Student: The target is a DUF2442 domain-containing protein from Cyanophyceae: MQYPKLVSVQVLEDYVLLVEFTNQDYRKYDMERLFDVAMFAPLRNVALFRSFRIEPRGHGLVWSEEIDVSEYELWTRGEVPRVEELARTQVGSL

The starting nanobody, numbered sequentially along its chain, is: QVQLVESGGGLVQVGGSLRLSCVVSGSVFSIAKVGWYRQAPGKRREMVADIDDDDDTDYAGSVKGRFTISRDNAKKTSYLQMNNVKPEDTGVYYCRLAGISTYWGQGTQVTVSS

Backbone model:
Amino acid sequence: MQYPKLVSVQVLEDYVLLVEFTNQDYRKYDMERLFDVAMFAPLRNVALFRSFRIEPRGHGLVWSEEIDVSEYELWTRGEVPRVEELARTQVGSL
Amino acid sequence: QVQLVESGGGLVQVGGSLRLSCVVSGSVFSIAKVGWYRQAPGKRREMVADIDDDDDTDYAGSVKGRFTISRDNAKKTSYLQMNNVKPEDTGVYYCRLAGISTYWGQGTQVTVSS
Repeated sequence: MQYPKLVSVQVLEDYVLLVEFTNQDYRKYDMERLFDVAMFAPLRNVALFRSFRIEPRGHGLVWSEEIDVSEYELWTRGEVPRVEELARTQVGSL
Repeated sequence: QVQLVESGGGLVQVGGSLRLSCVVSGSVFSIAKVGWYRQAPGKRREMVADIDDDDDTDYAGSVKGRFTISRDNAKKTSYLQMNNVKPEDTGVYYCRLAGISTYWGQGTQVTVSS
């Protein structure tokens, strides 16, 4: 099974990511589950957390040379978002 | 601490065979996806094959039917069997372990000579 790659990532709320993949599917992933792992603890800093970049080939989300999360983790451990969660992110802010 | 060591590269004649190995140190191997990638001179690194933790495989079209990826969880090792090699298979082959984070090996050189 070929795993899809990252296309876009946005923050839904707090430390919860909404991840768009190349197959037009979405996953919701709560990064807080990783914060007790030493390598991810720095992401409790919101400014650092929000500075993520998608690795150019879509193989993961990168914060630094020492902090990244693979597309495999985001796809396999992410939750399928509810329709209202997707609609909320597509509505412009007021 | 996760470390990946590739081996088995070298010189091989067109039409020949070669078997690459990737030995992983660390406890995450059995729950991770393992991939083999290659980079030819002047080109970007490209996926060759991968195998997930359920042993489902995927291959680049250019190698399908010629290369076979496998894994041995007891030995924490992935293998890439390369058969009927072609000049365009020349490059540095890298092992990728995709668990929570991504890890790469140092690469092993494969050179296909006519």

Every structure and binding effect here is a computational prediction, not a measurement.

The first mutant is Arg96Asn, in the binder's CDR3. Arg96 forms a salt bridge with the target's Glu71 and hydrogen-bonds to its His59 backbone. Can the mutant out-bind the starting design, our first reference?

Tutor: No, it is predicted to fall short. Asn96 makes no lasting contact, probably because it lacks both arginine's reach and its charge.

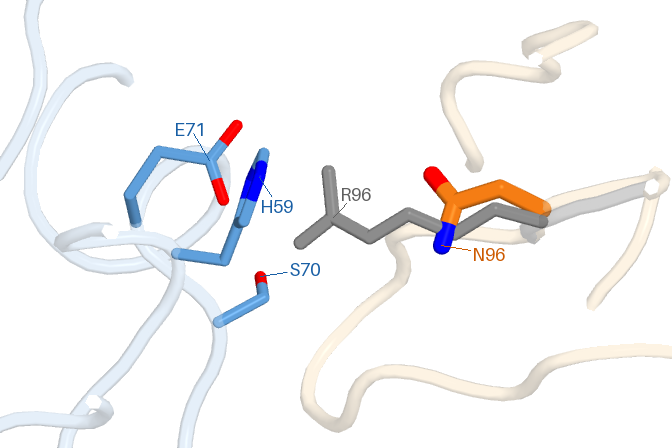
Arg96Asn beside the target's His59, Ser70 and Glu71, with the old side chain gray, the new one orange and target residues blue. These views use one predicted model apiece and draw its polar contacts as dashes; the text follows the consensus of the predictions, so the two can differ.

Student: In CDR2, Asp52 hydrogen-bonds to the target's Tyr3 and rests against it. What's the verdict on Asp52Glu?

Tutor: Unfavourable, with weaker predicted binding. Glu52 touches Tyr3 and Tyr72 but loses the hydrogen bond. The extra carbon may misplace the carboxylate.

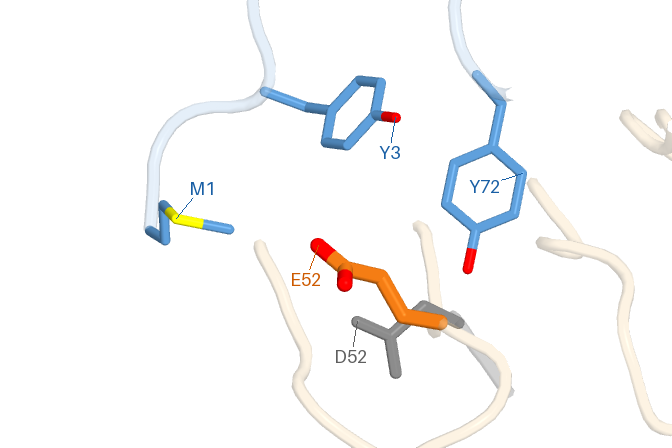
Asp52Glu with the target's Met1, Tyr3 and Tyr72.

Student: CDR3's Thr102 makes a backbone hydrogen bond to the target's Asp68. Should I prioritize Thr102Ala?

Tutor: No, modelled binding falls. The bond survives, so the contacts don't explain it. Threonine's branched side chain may help keep the backbone extended.

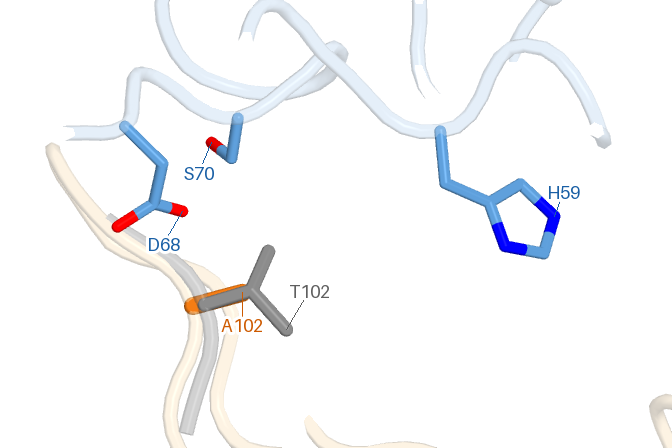
Thr102Ala with the target's His59, Asp68 and Ser70.

Student: CDR2's Asp58 lies against the target's Gln2. Does Asp58Trp weaken the interaction?

Tutor: No, the interaction is predicted to tighten. Trp58 covers Met1 as well as Gln2, and its broad ring probably buries more of the target's N-terminus. This mutant becomes the reference.

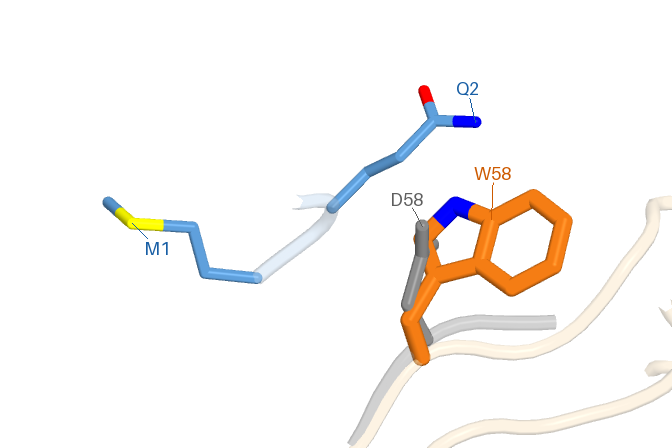
Asp58Trp with the target's Met1 and Gln2.

Student: In CDR3, Gly99's backbone bonds to the target's Ser70, while Ser101 touches the target's Asp68 and hydrogen-bonds to its backbone. Can Gly99Gln with Ser101Glu out-bind the reference?

Tutor: No, it falls far short in the prediction. Gln99 keeps its bond, while Glu101 meets Met39 and Asp68 but loses serine's. An acid beside Asp68 may be unwelcome, though either edit could be responsible.

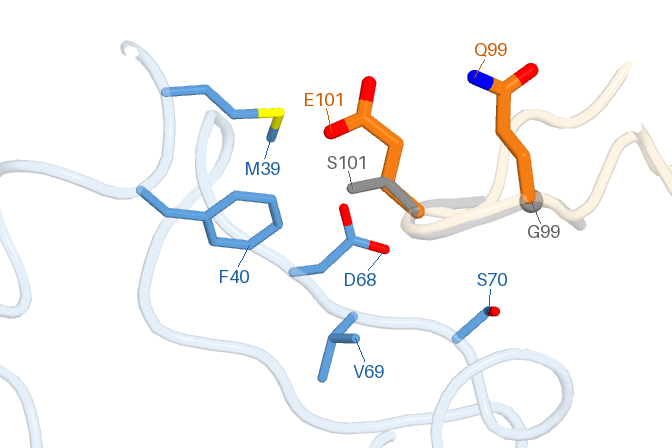
Gly99Gln and Ser101Glu with the target's Met39, Phe40, Asp68, Val69 and Ser70.

Student: What about Arg96Asn with Ser101Thr? The old residues bond to the target's Glu71 and His59, and to its Asp68, respectively.

Tutor: Very unfavourable, with much weaker computed binding. Asn96 again finds no steady partner. Thr101 touches Met39 and Asp68 but misses the hydrogen bond despite its hydroxyl, so the two losses may add up.

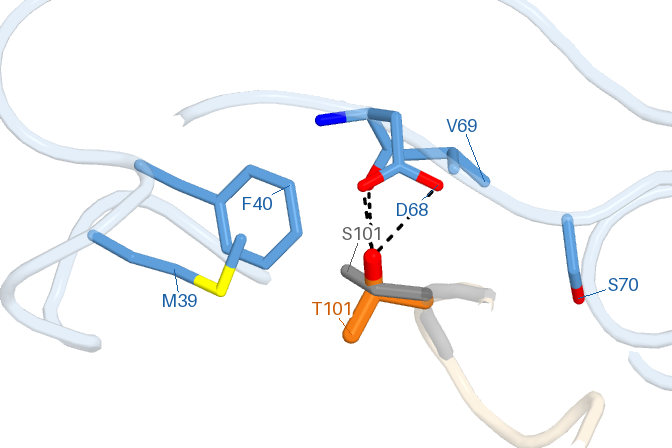
Ser101Thr with the target's Met39, Phe40, Asp68, Val69 and Ser70.

Student: CDR1's Ile31 only grazes the target's Tyr72, and Ser101 has its bond to Asp68. Should I prioritize Ile31Val with Ser101Tyr?

Tutor: No, predicted binding drops. Val31 still just grazes Tyr72, and the binder's framework Tyr37 gains a hydrogen bond to the target's His59. Tyr101 spreads over Met39, Phe40 and Asp68 but gives up serine's bond, a possible cause.

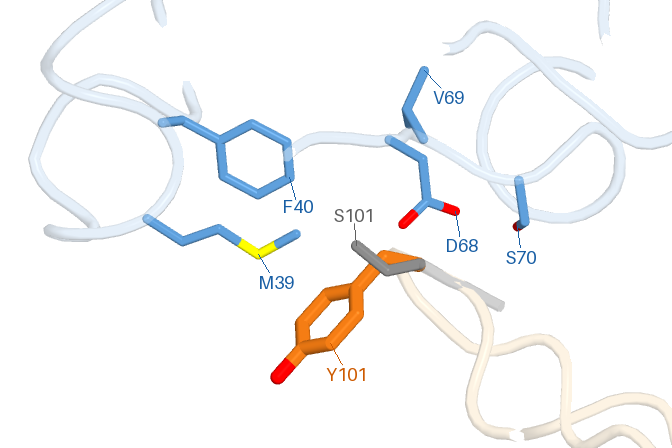
Ser101Tyr with the target's Met39, Phe40, Asp68, Val69 and Ser70.

Student: Does Ser101Tyr alone, replacing that same partner of Asp68, weaken the interaction?

Tutor: Yes, greatly, in the model. Tyr101 makes the same contacts, so wider packing apparently cannot replace a small, well-placed hydroxyl. Why the drop is milder alongside Val31 is unclear.

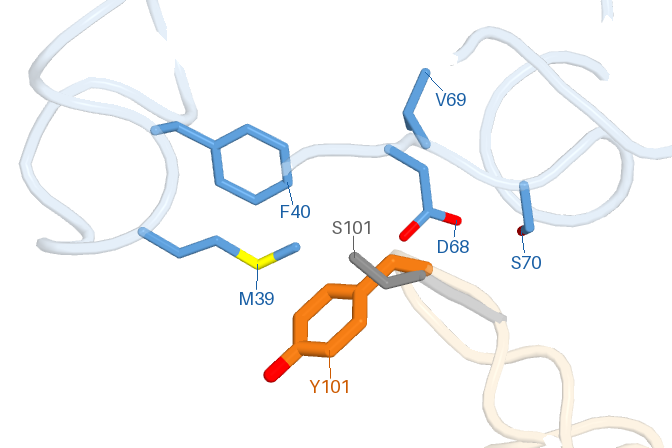
Ser101Tyr alone, with the target's Met39, Phe40, Asp68, Val69 and Ser70.

Student: CDR1's Lys33 lies against the target's Tyr3 and Tyr72 and forms a salt bridge with its Glu71. Ile31 brushes Tyr72. Can Ile31Thr with Lys33Leu out-bind the reference?

Tutor: Yes, it is predicted to, and it becomes the reference. Leu33 keeps both tyrosines without the salt bridge, and Thr31 remains peripheral. The binder's Trp58 gains contact with Tyr3 and a bond to Met1's backbone. Leucine may suit this aromatic patch better than a charge, but neither edit is isolated.

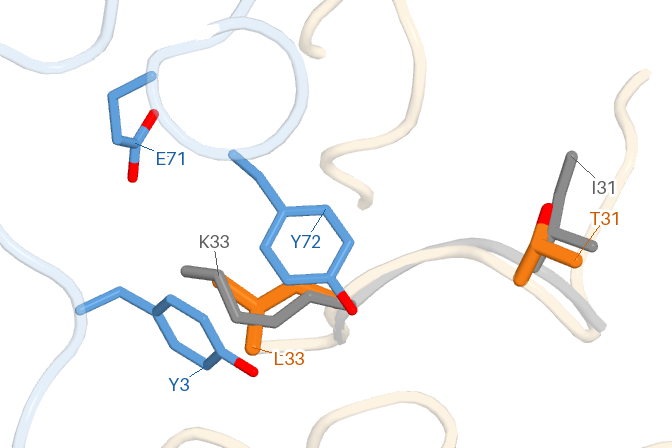
Ile31Thr and Lys33Leu with the target's Tyr3, Glu71 and Tyr72.

Student: CDR3's Ile100 nestles against the target's Leu34, Phe40 and Glu73, and pairs backbones with its Ser70. What's the verdict on Ile100Val?

Tutor: Neutral. Predicted binding is about the same, so Ile100 stays. Valine keeps all those contacts, suggesting that this largely hydrophobic spot tolerates one carbon fewer.

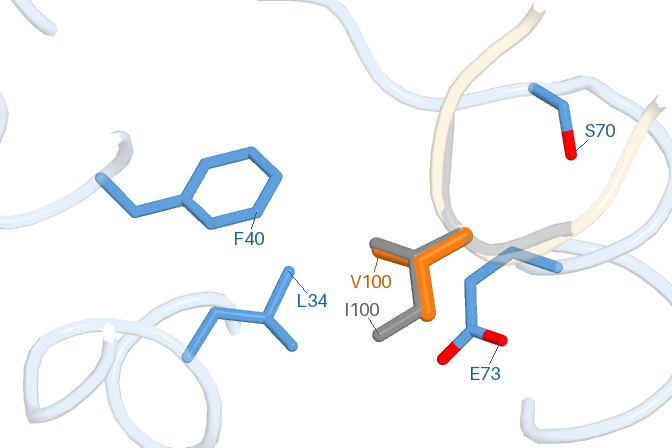
Ile100Val with the target's Leu34, Phe40, Ser70 and Glu73.

Student: CDR3's Ala98 makes only glancing contact with the target's Ser70 and Tyr72. Should I prioritize Ala98Thr?

Tutor: No, computed binding falls steeply. Thr98 presses on Tyr72, and the binder's Asp52 loses contact with both target tyrosines. There may be little room here for anything beyond a methyl group.

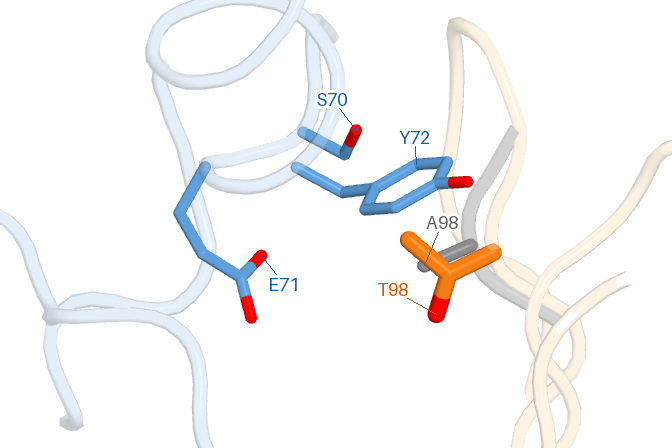
Ala98Thr with the target's Ser70, Glu71 and Tyr72.

Student: Arg96 holds the target's Glu71 and His59, and Ala98 skims its Ser70 and Tyr72. Does Arg96Lys with Ala98Arg weaken the interaction?

Tutor: Yes, severely, by prediction. The modelled complex is too uncertain to read contacts from. Lysine may not reproduce arginine's bonds, and Arg98 may crowd the site, but both are guesses.

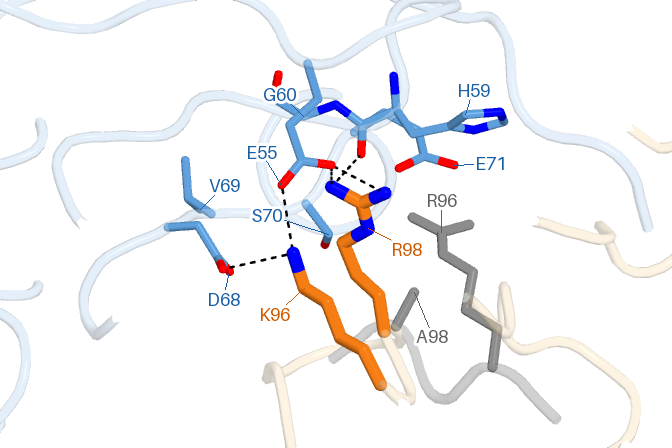
Arg96Lys and Ala98Arg with the target's Glu55, His59, Gly60 and Asp68 through Glu71.

Student: Can Ala98Ser with Gly99Tyr out-bind the reference? Ala98 has those light contacts, and Gly99 its backbone bond to the target's Ser70.

Tutor: No, it is expected to bind less well. Ser98 leans on Tyr72, while Tyr99 loses the bond and hardly reaches Ser70, Tyr72 or Glu73. Contacts around the binder's Trp58 also shift, so the added bulk may disturb how the nanobody sits.

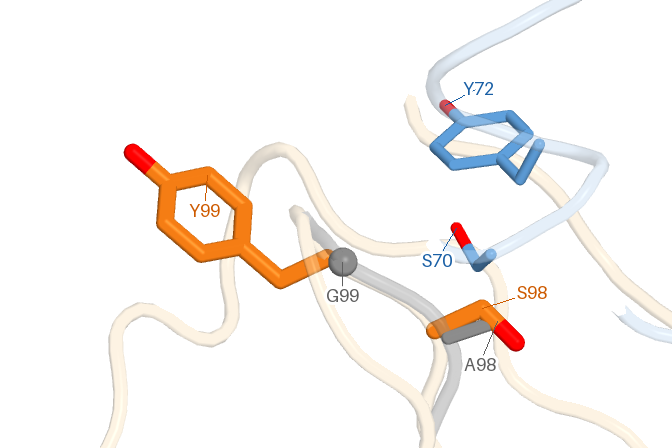
Ala98Ser and Gly99Tyr with the target's Ser70 and Tyr72.

Student: Thr31 is just within reach of the target's Tyr72, and Gly99 bonds to its Ser70. What's the verdict on Thr31Phe with Gly99Thr?

Tutor: Favourable: predicted binding improves, and both edits enter the reference. Thr99 keeps the Ser70 bond. The backbones of the binder's Phe31 and Ala32 now hydrogen-bond to Tyr72, and its Asp50 forms a salt bridge with the target's Lys5, although its Asp52 leaves both tyrosines. The loops may be better seated, but the credit can't be divided.

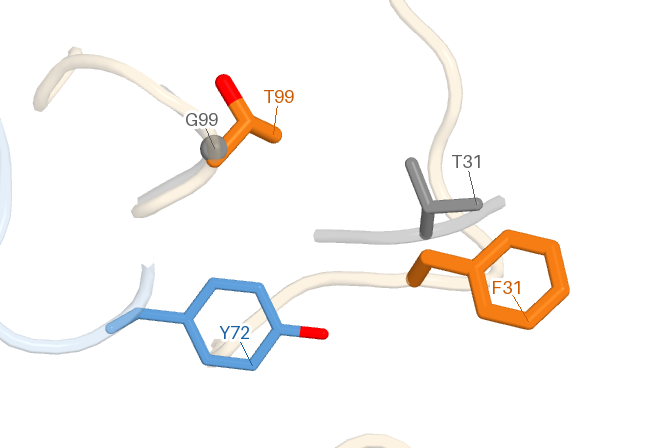
Thr31Phe and Gly99Thr with the target's Tyr72.

Student: Leu33 contacts the target's Tyr3 and Tyr72, and Ile100 its Leu34, Phe40, Glu73 and Ser70. Should I prioritize Leu33Gln with Ile100Phe?

Tutor: No, modelled binding falls sharply. Both positions keep their partners, but the Ala32 bond and Asp50 salt bridge disappear. Glutamine may be too polar for the tyrosines, or phenylalanine too large for its spot.

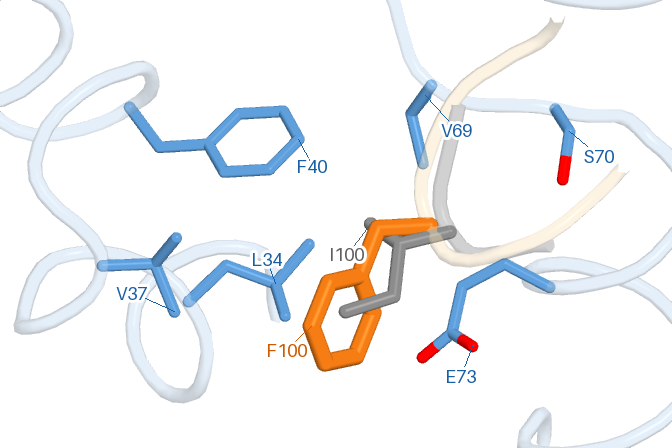
Ile100Phe with the target's Leu34, Val37, Phe40, Val69, Ser70 and Glu73.

Student: Leu33 sits against those two tyrosines, and Trp58 covers the target's Met1, Gln2 and Tyr3. Does Leu33Lys with Trp58Asn weaken the interaction?

Tutor: Yes, the prediction is far weaker. Lys33 regains the Glu71 salt bridge, and Asn58 bonds to the Met1 and Gln2 backbones. However, position 58 no longer packs against Met1 or Tyr3, and the Ala32 and Asp50 links vanish again. The new polar contacts apparently don't compensate.

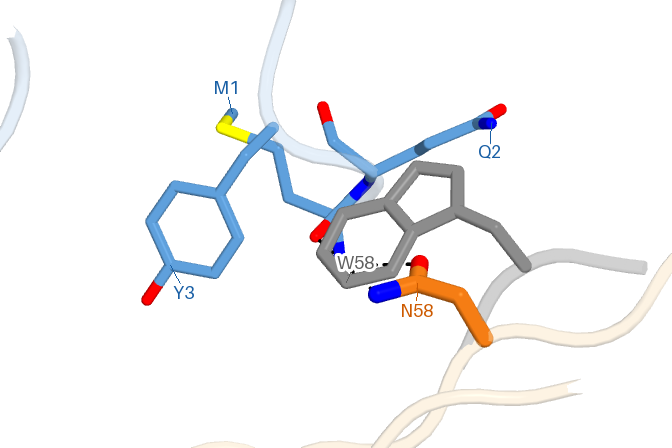
Trp58Asn with the target's Met1, Gln2 and Tyr3.

Student: Which design comes out best overall?

Tutor: The one carrying Ile31Phe, Lys33Leu, Asp58Trp and Gly99Thr. It has a confidently modelled interface and is predicted to bind far better than the start: QVQLVESGGGLVQVGGSLRLSCVVSGSVFSFALVGWYRQAPGKRREMVADIDDDDDTWYAGSVKGRFTISRDNAKKTSYLQMNNVKPEDTGVYYCRLATISTYWGQGTQVTVSS

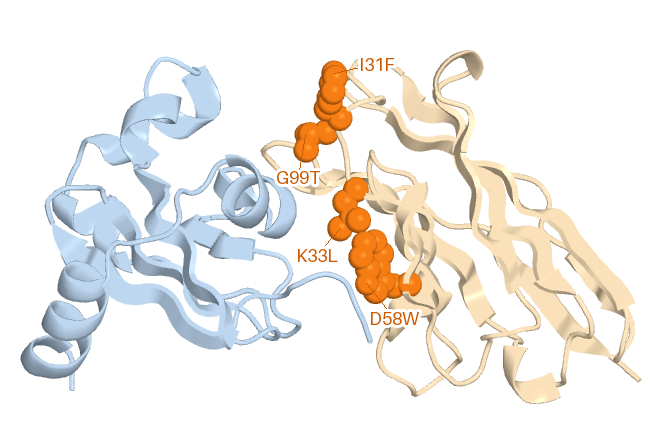
The final complex, with the target pale blue, the binder pale orange and side chains that differ from the start as orange spheres.

Student: So what does this target want from a binder?

Tutor: The predictions favor a CDR3 that runs along the target's Asp68 to Ser70, making backbone hydrogen bonds from positions 99, 100 and 102. In that loop they favor Arg96 to reach the target's Glu71 and His59, a small Ala98, isoleucine or valine at 100 against its Leu34 and Phe40, Ser101 to bond to its Asp68 backbone, and Thr102.

Elsewhere they favor tryptophan at 58 over the target's N-terminus and leucine at 33 against its Tyr3 and Tyr72. Support for Leu33, Phe31 and Thr99 comes only from paired edits.

They disfavor shortening Arg96, enlarging Ala98 or Ser101, lengthening Asp52, trimming Thr102, and probably putting polar side chains at 33 or 58.